# Mutating a minibinder against a thioesterase domain

The surface covered by the binder consisted mostly of β-strands and their adjoining loops, bordered by a short stretch of helix. It belonged to a thioesterase domain-containing protein from Eubacteriales, and the binder was a 90-residue miniprotein. All structures and effects described here were computed predictions, and none was confirmed by experiment.

Target sequence: MASLDVLGTSNIWRYLGIDIITNEQGKRGVKINNTDDLKQVHGSLHGGIIATAIDTAMAVAVNETIGPDHYAVTVELKVNYLLPVVDSDIYAYANLVKAGKRLFIGTINVYDENDSLVAIGSSTFSLITRTKDIK

Starting binder: GKKLKSLDVQQNLKIDGDKATVTVSVRVNGEIKKVTVTINESEKKKTLTATLPAGGFLVTVTITVTYDPDDGYTIEVEVTAEPDPNDHDN

Here is the predicted structure of the unmutated complex.
């Protein structure tokens, strides 16, 4: 089982500065620290990093609903970029619209430090059953 | 009356065995209220409507949770807000 603690210890999450957070409404999501290494050549946060925030927020929401015999993988991720992000960390939260036996579908909102909506996304994750030692 | 300066809606799904709990959190002008509904798989569909005062408004939250053995859970949330006639600024 991929617990939220295990997700937070991933090398790529540490490399990118991704933290699991809880907001004032009690909703879990992710924060990505906007370091200079994550910027495009023109100074705004790279769109791929915003997409990563969407994917990891979805992973957090999905992993809160599945048991130890399962894990989930991204099938589809769509991003609409609304505002550039320059000198702000970003915060992403996923709302599951469908939590199925095979598929999870969610919508994701990405905010900057001023609570401005800088991107929206949609995503589908697929549930995978871990192979057990039967014998 | 009181002006609606902000309205934010978030939802959480928790699944424990054959039971799912959906909590909807609404923030209206900075005041947070939560509505919770729990459904067992055997119930197939459950709708909860709650009206709560928040931020000078009467906020109506409608949560519908549907369970299908092949498709799992589907969550629908509707939120409306109208000025609260019992608020002293209305």
């Amino acid at each position: 089982m991929a617990s939220l603690d295990v997700l937070g210890t991933s090398n790529i999450w540490r490399y990118l500065g991704i933290d699991i957070i809880t907001n004032e409404q009690g909703k879990r999501g992710v924060k990505i620290n906007n370091t200079d290494d994550l910027k495009q050549v023109h100074g705004s946060l790279h769109g791929g990093i915003i997409a990563t925030a969407i994917d990891t927020a979805m992973a957090v929401a999905v992993n809160e609903t599945i048991g130890p015999d399962h894990y989930a993988v991204t099938v589809e991720l769509k991003v609409n970029y609304l505002l550039p992000v320059v000198d702000s960390d970003i915060y992403a939260y996923a709302n599951l619209v469908k939590a199925g036996k095979r598929l999870f579908i969610g919508t994701i909102n990405v905010y900057d430090e001023n609570d401005s909506l800088v991107a929206i996304g949609s995503s589908t994750f697929s549930l995978i059953t871990r192979t057990k030692d039967i014998k | 009356g009181k002006k609606l300066k902000s309205l934010d809606v978030q939802q959480n799904l928790k699944i424990d065995g054959d039971k799912a709990t959906v909590t909807v959190s609404v923030r209206v002008n900075g005041e947070i209220k939560k509505v919770t509904v729990t459904i067992n798989e055997s119930e197939k569909k459950k709708t909860l409507t709650a009206t709560l005062p928040a931020g000078g408004f009467l906020v109506t939250v409608t949560i519908t949770v549907t369970y299908d053995p092949d498709d799992g859970y589907t969550i629908e949330v509707e939120v409306t807000a109208e000025p609260d006639p019992n608020d002293h600024d209305n």

Each variant was made from the template, the best design at that point, and compared with it. All mutations were in the binder.

## Contacts along the target's strands

The first variant combined p.Ile32Gln and p.Tyr73Ser. Ile32, in strand 3, had rested against target Glu24 and Gln25, while Tyr73, in strand 6, had paired its backbone with target Ala99. The combination was predicted to be damaging. The binder could no longer be placed reliably, so contacts offered no explanation.

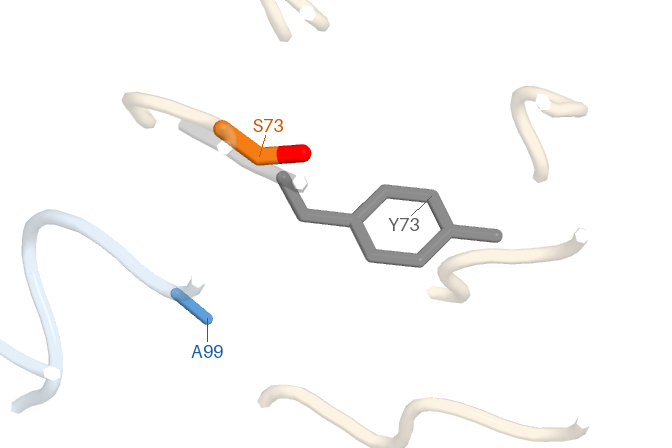
The p.Tyr73Ser site beside target Ala99, with the old side chain in gray, the new in orange and the target in blue. Throughout, dashed lines are the polar contacts of just the one model drawn; the discussion ignores those that don't recur across predictions.

Next came p.Asn12Gln in strand 1 and p.Val26Leu in strand 2. Asn12 had hydrogen-bonded to target Lys27, and Val26 had only grazed target Gln25. The pair was predicted to be tolerated, without gain, and was not kept. Both new residues made only glancing contact, suggesting that the hydrogen bond was dispensable.

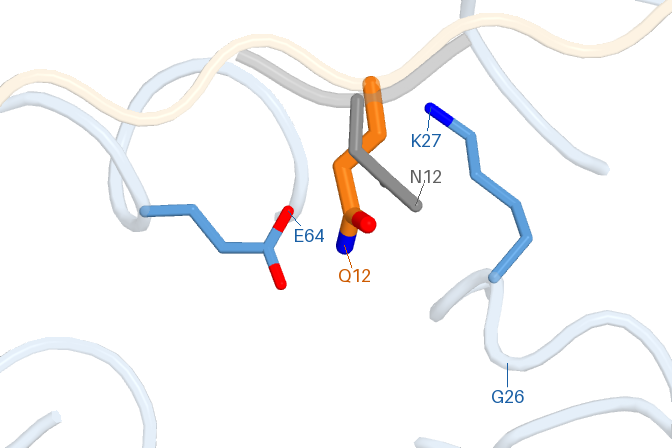
The p.Asn12Gln site with target Gly26, Lys27 and Glu64.

In strand 6, p.Asp71Gln replaced an acid lying against target Lys98. The predicted effect was neutral, and the template stood. Gln71 hydrogen-bonded to the same lysine, so an amide could apparently serve here.

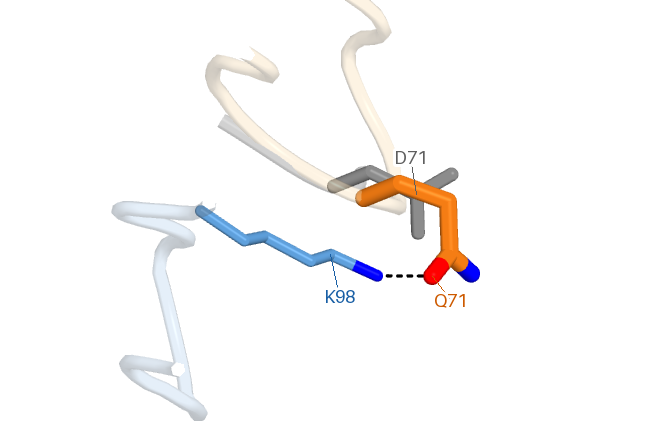
The p.Asp71Gln site beside target Lys98.

Another variant joined p.Gln10Leu in strand 1 with p.Arg27Asn in strand 2. Gln10 had hydrogen-bonded to target Asn23 and leaned on Gln25 and Lys27, while Arg27 had formed a salt bridge with target Glu24. The mutations were predicted to be tolerated but were not retained. Leu10 stayed against target Lys27, and Asn27 merely brushed target Gln25. Neither polar bond seemed essential.

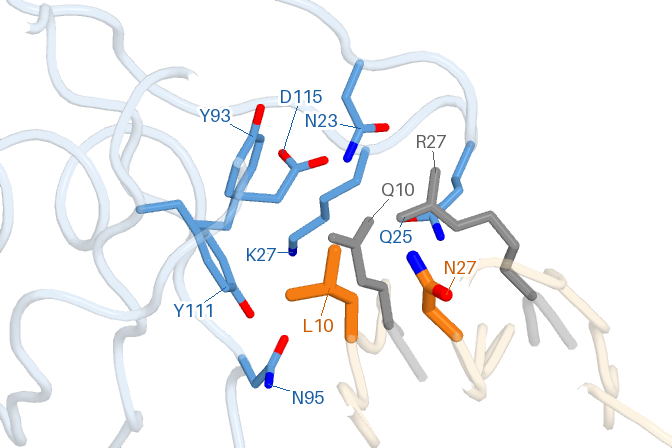
The p.Gln10Leu and p.Arg27Asn sites with target Asn23, Gln25, Lys27 and their neighbours.

The mutations p.Ser25His and p.Gly72Asn altered strands 2 and 6. Ser25 had touched and hydrogen-bonded to target Gln25, while Gly72 had skimmed target Ala99, Gly100 and Lys101. Together they were predicted to be damaging. No dependable binding arrangement emerged. Either larger residue might have caused crowding, but there were no contacts to confirm this.

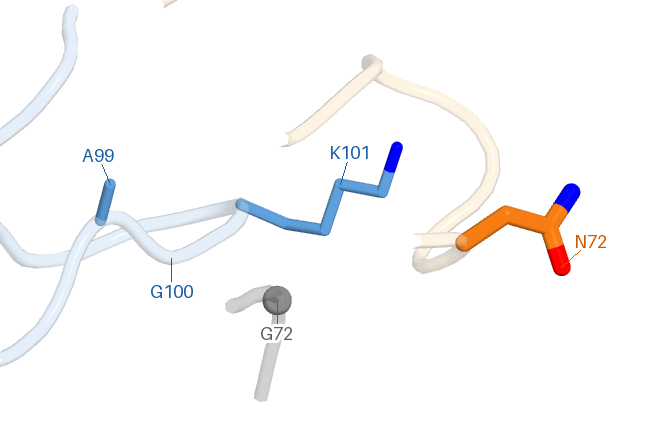
The p.Gly72Asn site, with the variant overlaid on the template's pose, near target Ala99, Gly100 and Lys101.

## Strands 1 and 6 of the binder

The single mutation p.Gln10Phe replaced the glutamine that had met target Asn23, Gln25 and Lys27. It was predicted to be strongly advantageous, and this variant became the template. Phe10 lost the bond to target Asn23 but lay against target Gln25, Lys27, Tyr93 and Tyr111. Its broad ring probably suited a patch built from tyrosine rings and the hydrocarbon stems of polar side chains. Elsewhere, binder Val9 gained a backbone hydrogen bond to target Asn95, binder Arg27 gained a salt bridge with target Asp115, and binder Ser25 lost its bond to target Gln25.

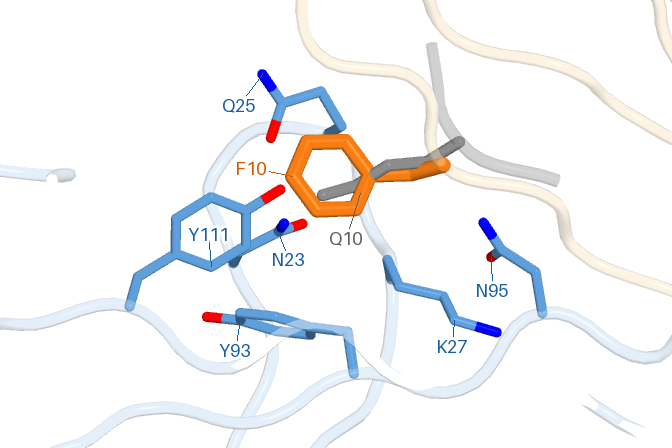
The p.Gln10Phe site among target Asn23, Gln25, Lys27, Tyr93, Asn95 and Tyr111.

The following variant paired p.Phe10Tyr with p.Asn12Gln, changing that ring and an asparagine now resting on target Lys27. It was predicted to be damaging. Tyr10 kept the ring's contacts except target Tyr111, and Gln12 hydrogen-bonded to target Glu64. The bonds recently gained by binder Val9 and Arg27 disappeared. Because p.Asn12Gln had been tolerated earlier, the added hydroxyl was the likelier cause, although it was never tested alone.

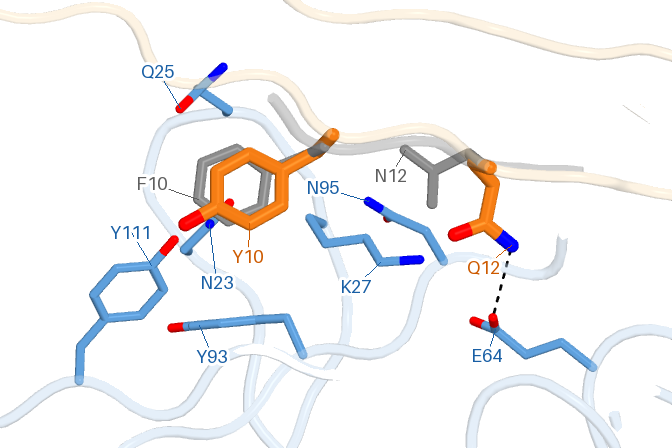
The p.Phe10Tyr and p.Asn12Gln sites with target Lys27, Glu64, Tyr93, Tyr111 and nearby residues.

In strand 6, p.Asp71Tyr accompanied p.Ile75Met. In this template Asp71 had formed a salt bridge with target Lys98, and Ile75 had paired its backbone with target Val97. The predicted effect was severely damaging. Tyr71 traded the salt bridge for a backbone hydrogen bond, and binder Thr74 lost its bond to the same lysine. Met75 kept the pairing and spread over target Leu96, Val97 and Lys98. The extra packing may have failed to offset the disturbance around the lysine.

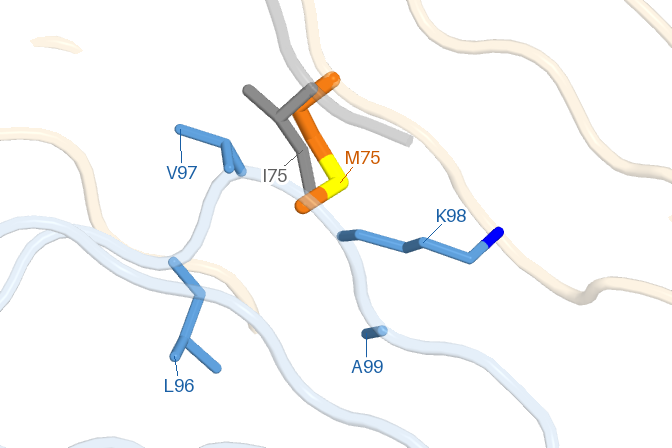
The p.Ile75Met site along target Leu96, Val97, Lys98 and Ala99.

At the start of strand 1 came p.Leu7Lys and p.Asp8Asn. Leu7 had lacked a consistent partner, and Asp8 had scarcely reached target Tyr111. The pair was predicted to be advantageous and joined Phe10 in the template. Lys7 lay against target Tyr111 and Asp115, binder Ser6 and Lys7 hydrogen-bonded to that tyrosine, and Asn8 made a backbone hydrogen bond to target Gln25. Binder Val9 and Arg27 released target Asn95 and Asp115, respectively. A more positive strand plausibly suited the nearby aspartate, though neither mutation could be credited alone.

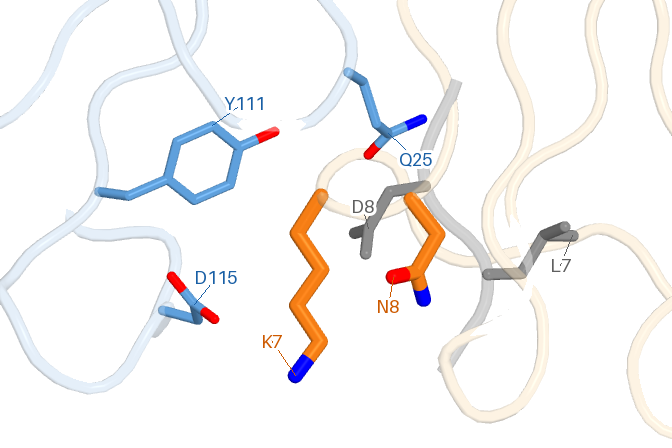
The p.Leu7Lys and p.Asp8Asn sites, with the old binder overlaid on the new pose, near target Gln25, Tyr111 and Asp115.

## Around target Gln25 and Lys98

The next variant carried p.Ile32Thr and p.Asp71Asn. Ile32 had covered target Glu24 and Gln25, and Asp71 had held its salt bridge with target Lys98. This combination was predicted to be damaging. Thr32 hardly reached target Gln25, while Asn71 touched the lysine without pairing charges. Either loss could have contributed, though the earlier tolerance of uncharged Gln71 hinted at position 32.

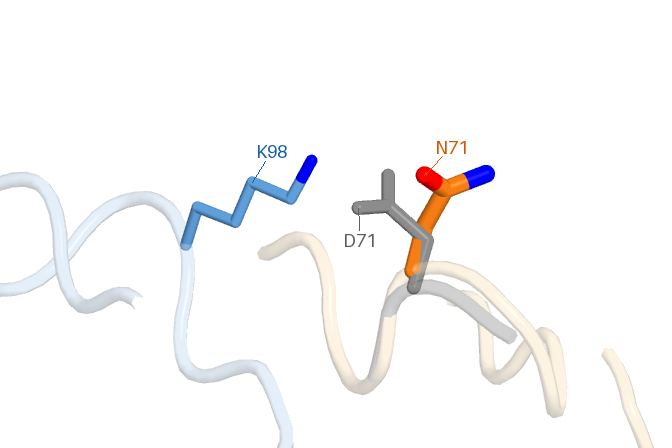
The p.Asp71Asn site beside target Lys98.

Two reversions, p.Lys7Leu and p.Phe10Gln, followed. Lys7 had contacted target Tyr111 and Asp115, while Phe10 had lain on target Gln25, Lys27 and Tyr93. Restoring the original residues was predicted to be highly damaging. Leu7 found no lasting partner, and Gln10 regained target Asn23 but left Gln25 and Tyr93. Binder Ser6 and Asn8 also lost their hydrogen bonds, suggesting that this stretch of the interface had loosened.

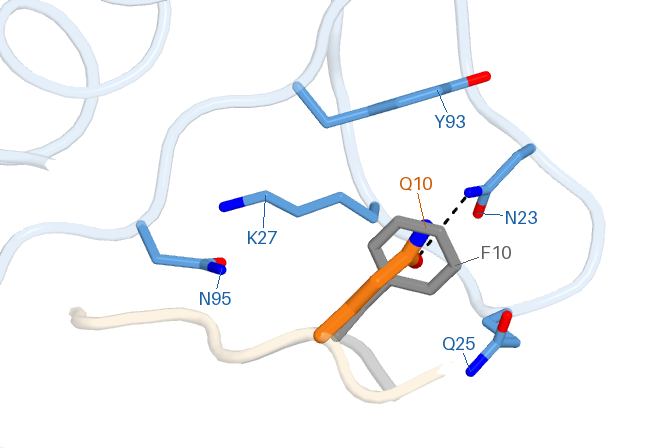
The p.Phe10Gln site among target Asn23, Gln25, Lys27, Tyr93 and Asn95.

The mutations p.Asp71Glu and p.Ile75Val changed the partners of target Lys98 and Val97. They were predicted to be tolerated, leaving the template unchanged. Glu71 preserved the salt bridge and Val75 the backbone pairing, which probably explained the similar result.

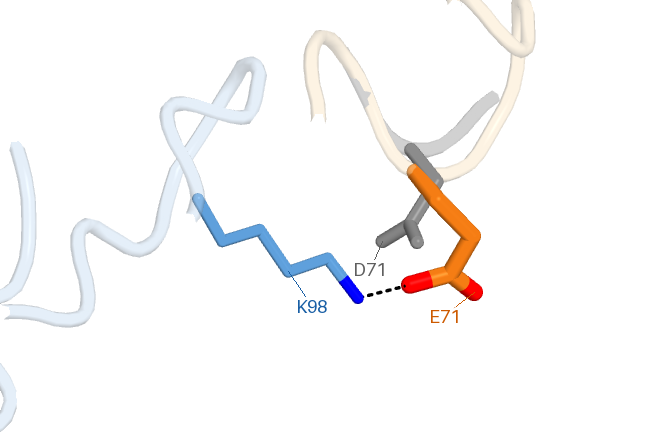
The p.Asp71Glu site beside target Lys98.

## The target strand through Asn95 and its surroundings

Another variant combined p.Ser6Glu, in a loop, with p.Gln11Phe, in strand 1. Ser6 had hydrogen-bonded to target Tyr111. Gln11 had made backbone hydrogen bonds to target Lys27 and Asn95, leaned on the latter, and bonded to the backbone of target Leu96. The predicted effect was neutral, and neither mutation was kept. Phe11 retained the bonds to target Lys27 and Asn95 and lay over Asn95 and Leu96. Glu6 approached the like charge of target Asp115, and binder Lys7 lost its contacts. Added packing and repulsion may have cancelled.

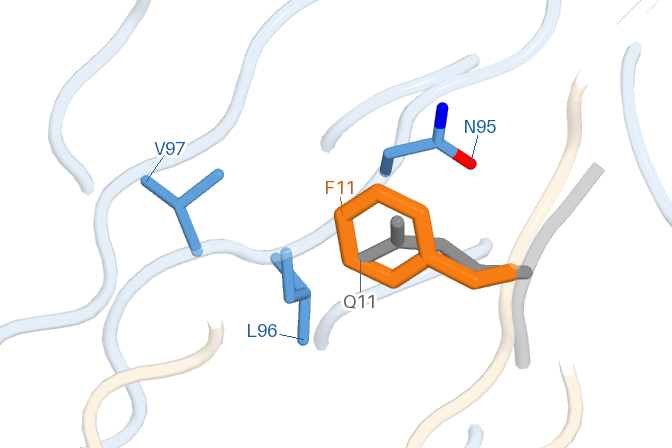
The p.Gln11Phe site along target Asn95, Leu96 and Val97.

The same glutamine, with those contacts, was shortened by p.Gln11Ser, alongside p.Asn40Lys at a strand 3 position with no regular target partner. This variant was predicted to be advantageous and became the template. Ser11 kept only the backbone bonds to target Lys27 and Asn95, and Lys40 remained unengaged. Binder Val9 regained target Asn95, and binder Arg27 reached target Gln25 and Asp115, while binder Ser6 and Lys7 lost their bonds to target Tyr111. Strand 1 may have settled differently, but the contacts did not establish which mutation helped.

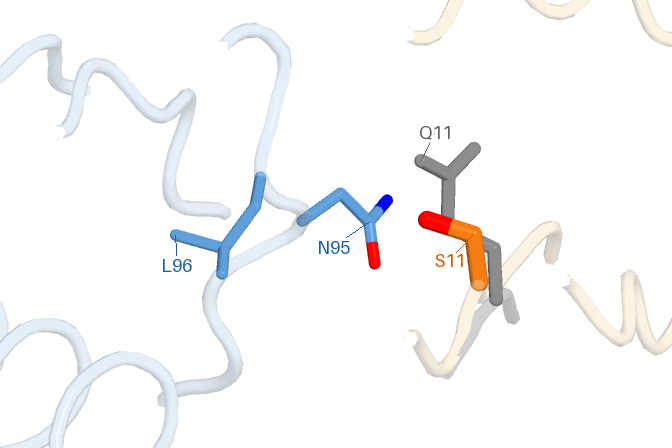
The p.Gln11Ser site beside target Asn95 and Leu96.

In strand 6, p.Gly72Lys was combined with p.Ile75Val. Gly72 had lightly touched target Ala99 and Gly100, and Ile75 had paired with target Val97. The outcome was predicted to be damaging. Lys72 pressed against target Gly100 and Lys101, while Val75 kept the pairing. Since Val75 had been tolerated before, a side chain at position 72 was the likelier problem, perhaps through crowding or repulsion between lysines.

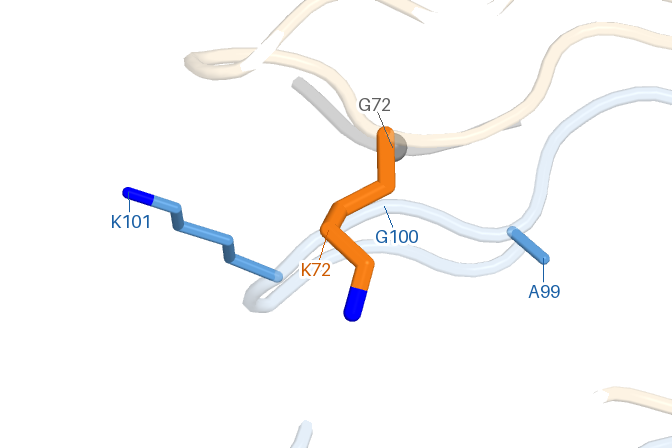
The p.Gly72Lys site near target Ala99, Gly100 and Lys101.

The mutations p.Phe10Ile and p.Ser25Tyr replaced the ring lying on target Gln25, Lys27, Tyr93 and Tyr111 and the serine bonded to target Gln25. They were predicted to be severely damaging. Ile10 made only faint contacts, while Tyr25 lay on target Gln25 and bonded to its backbone. Binder Asn8 lost its bond to that glutamine, and binder Arg27 its salt bridge with target Glu24. Branched isoleucine probably could not cover the ring's patch, though the bulky tyrosine may also have displaced its neighbours.

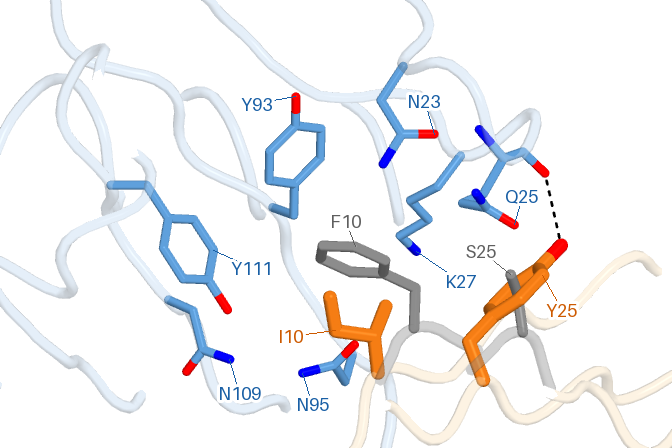
The p.Phe10Ile and p.Ser25Tyr sites with target Gln25, Asn95, Asn109, Tyr111 and surrounding residues.

## The interface as a whole

The best design carried p.Leu7Lys, p.Asp8Asn, p.Gln10Phe, p.Gln11Ser and p.Asn40Lys. Together these were predicted to be strongly advantageous over the start, with a confidently modelled interface.

Final binder: GKKLKSKNVFSNLKIDGDKATVTVSVRVNGEIKKVTVTIKESEKKKTLTATLPAGGFLVTVTITVTYDPDDGYTIEVEVTAEPDPNDHDN

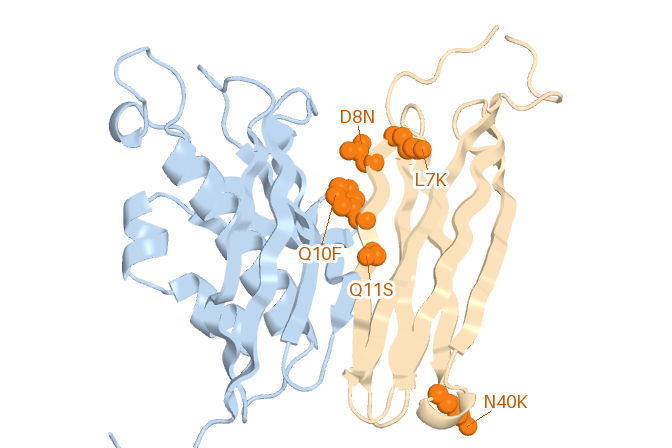
The final complex, with the target in pale blue, the binder in pale orange and side chains differing from the start as orange spheres.

The predictions most clearly favored phenylalanine at binder position 10, facing target Tyr93 and Tyr111, the only gain traced to a single mutation. Backbone hydrogen bonds from binder positions 8, 9, 11, 73 and 75 supplied the framework. Evidence from paired mutations supported lysine with asparagine at positions 7 and 8, and serine at 11 with lysine at 40. It also supported keeping a small polar residue at 25, hydrophobic isoleucine at 32 and glycine at 72. Binder Arg27 paired with two target acids, although it had been replaceable early on, and position 71 accepted either acid or glutamine opposite target Lys98. The predictions argued against replacing the binder's Phe10, even with tyrosine, enlarging positions 25 or 72, making 32 polar, or placing tyrosine at 71 together with methionine at 75.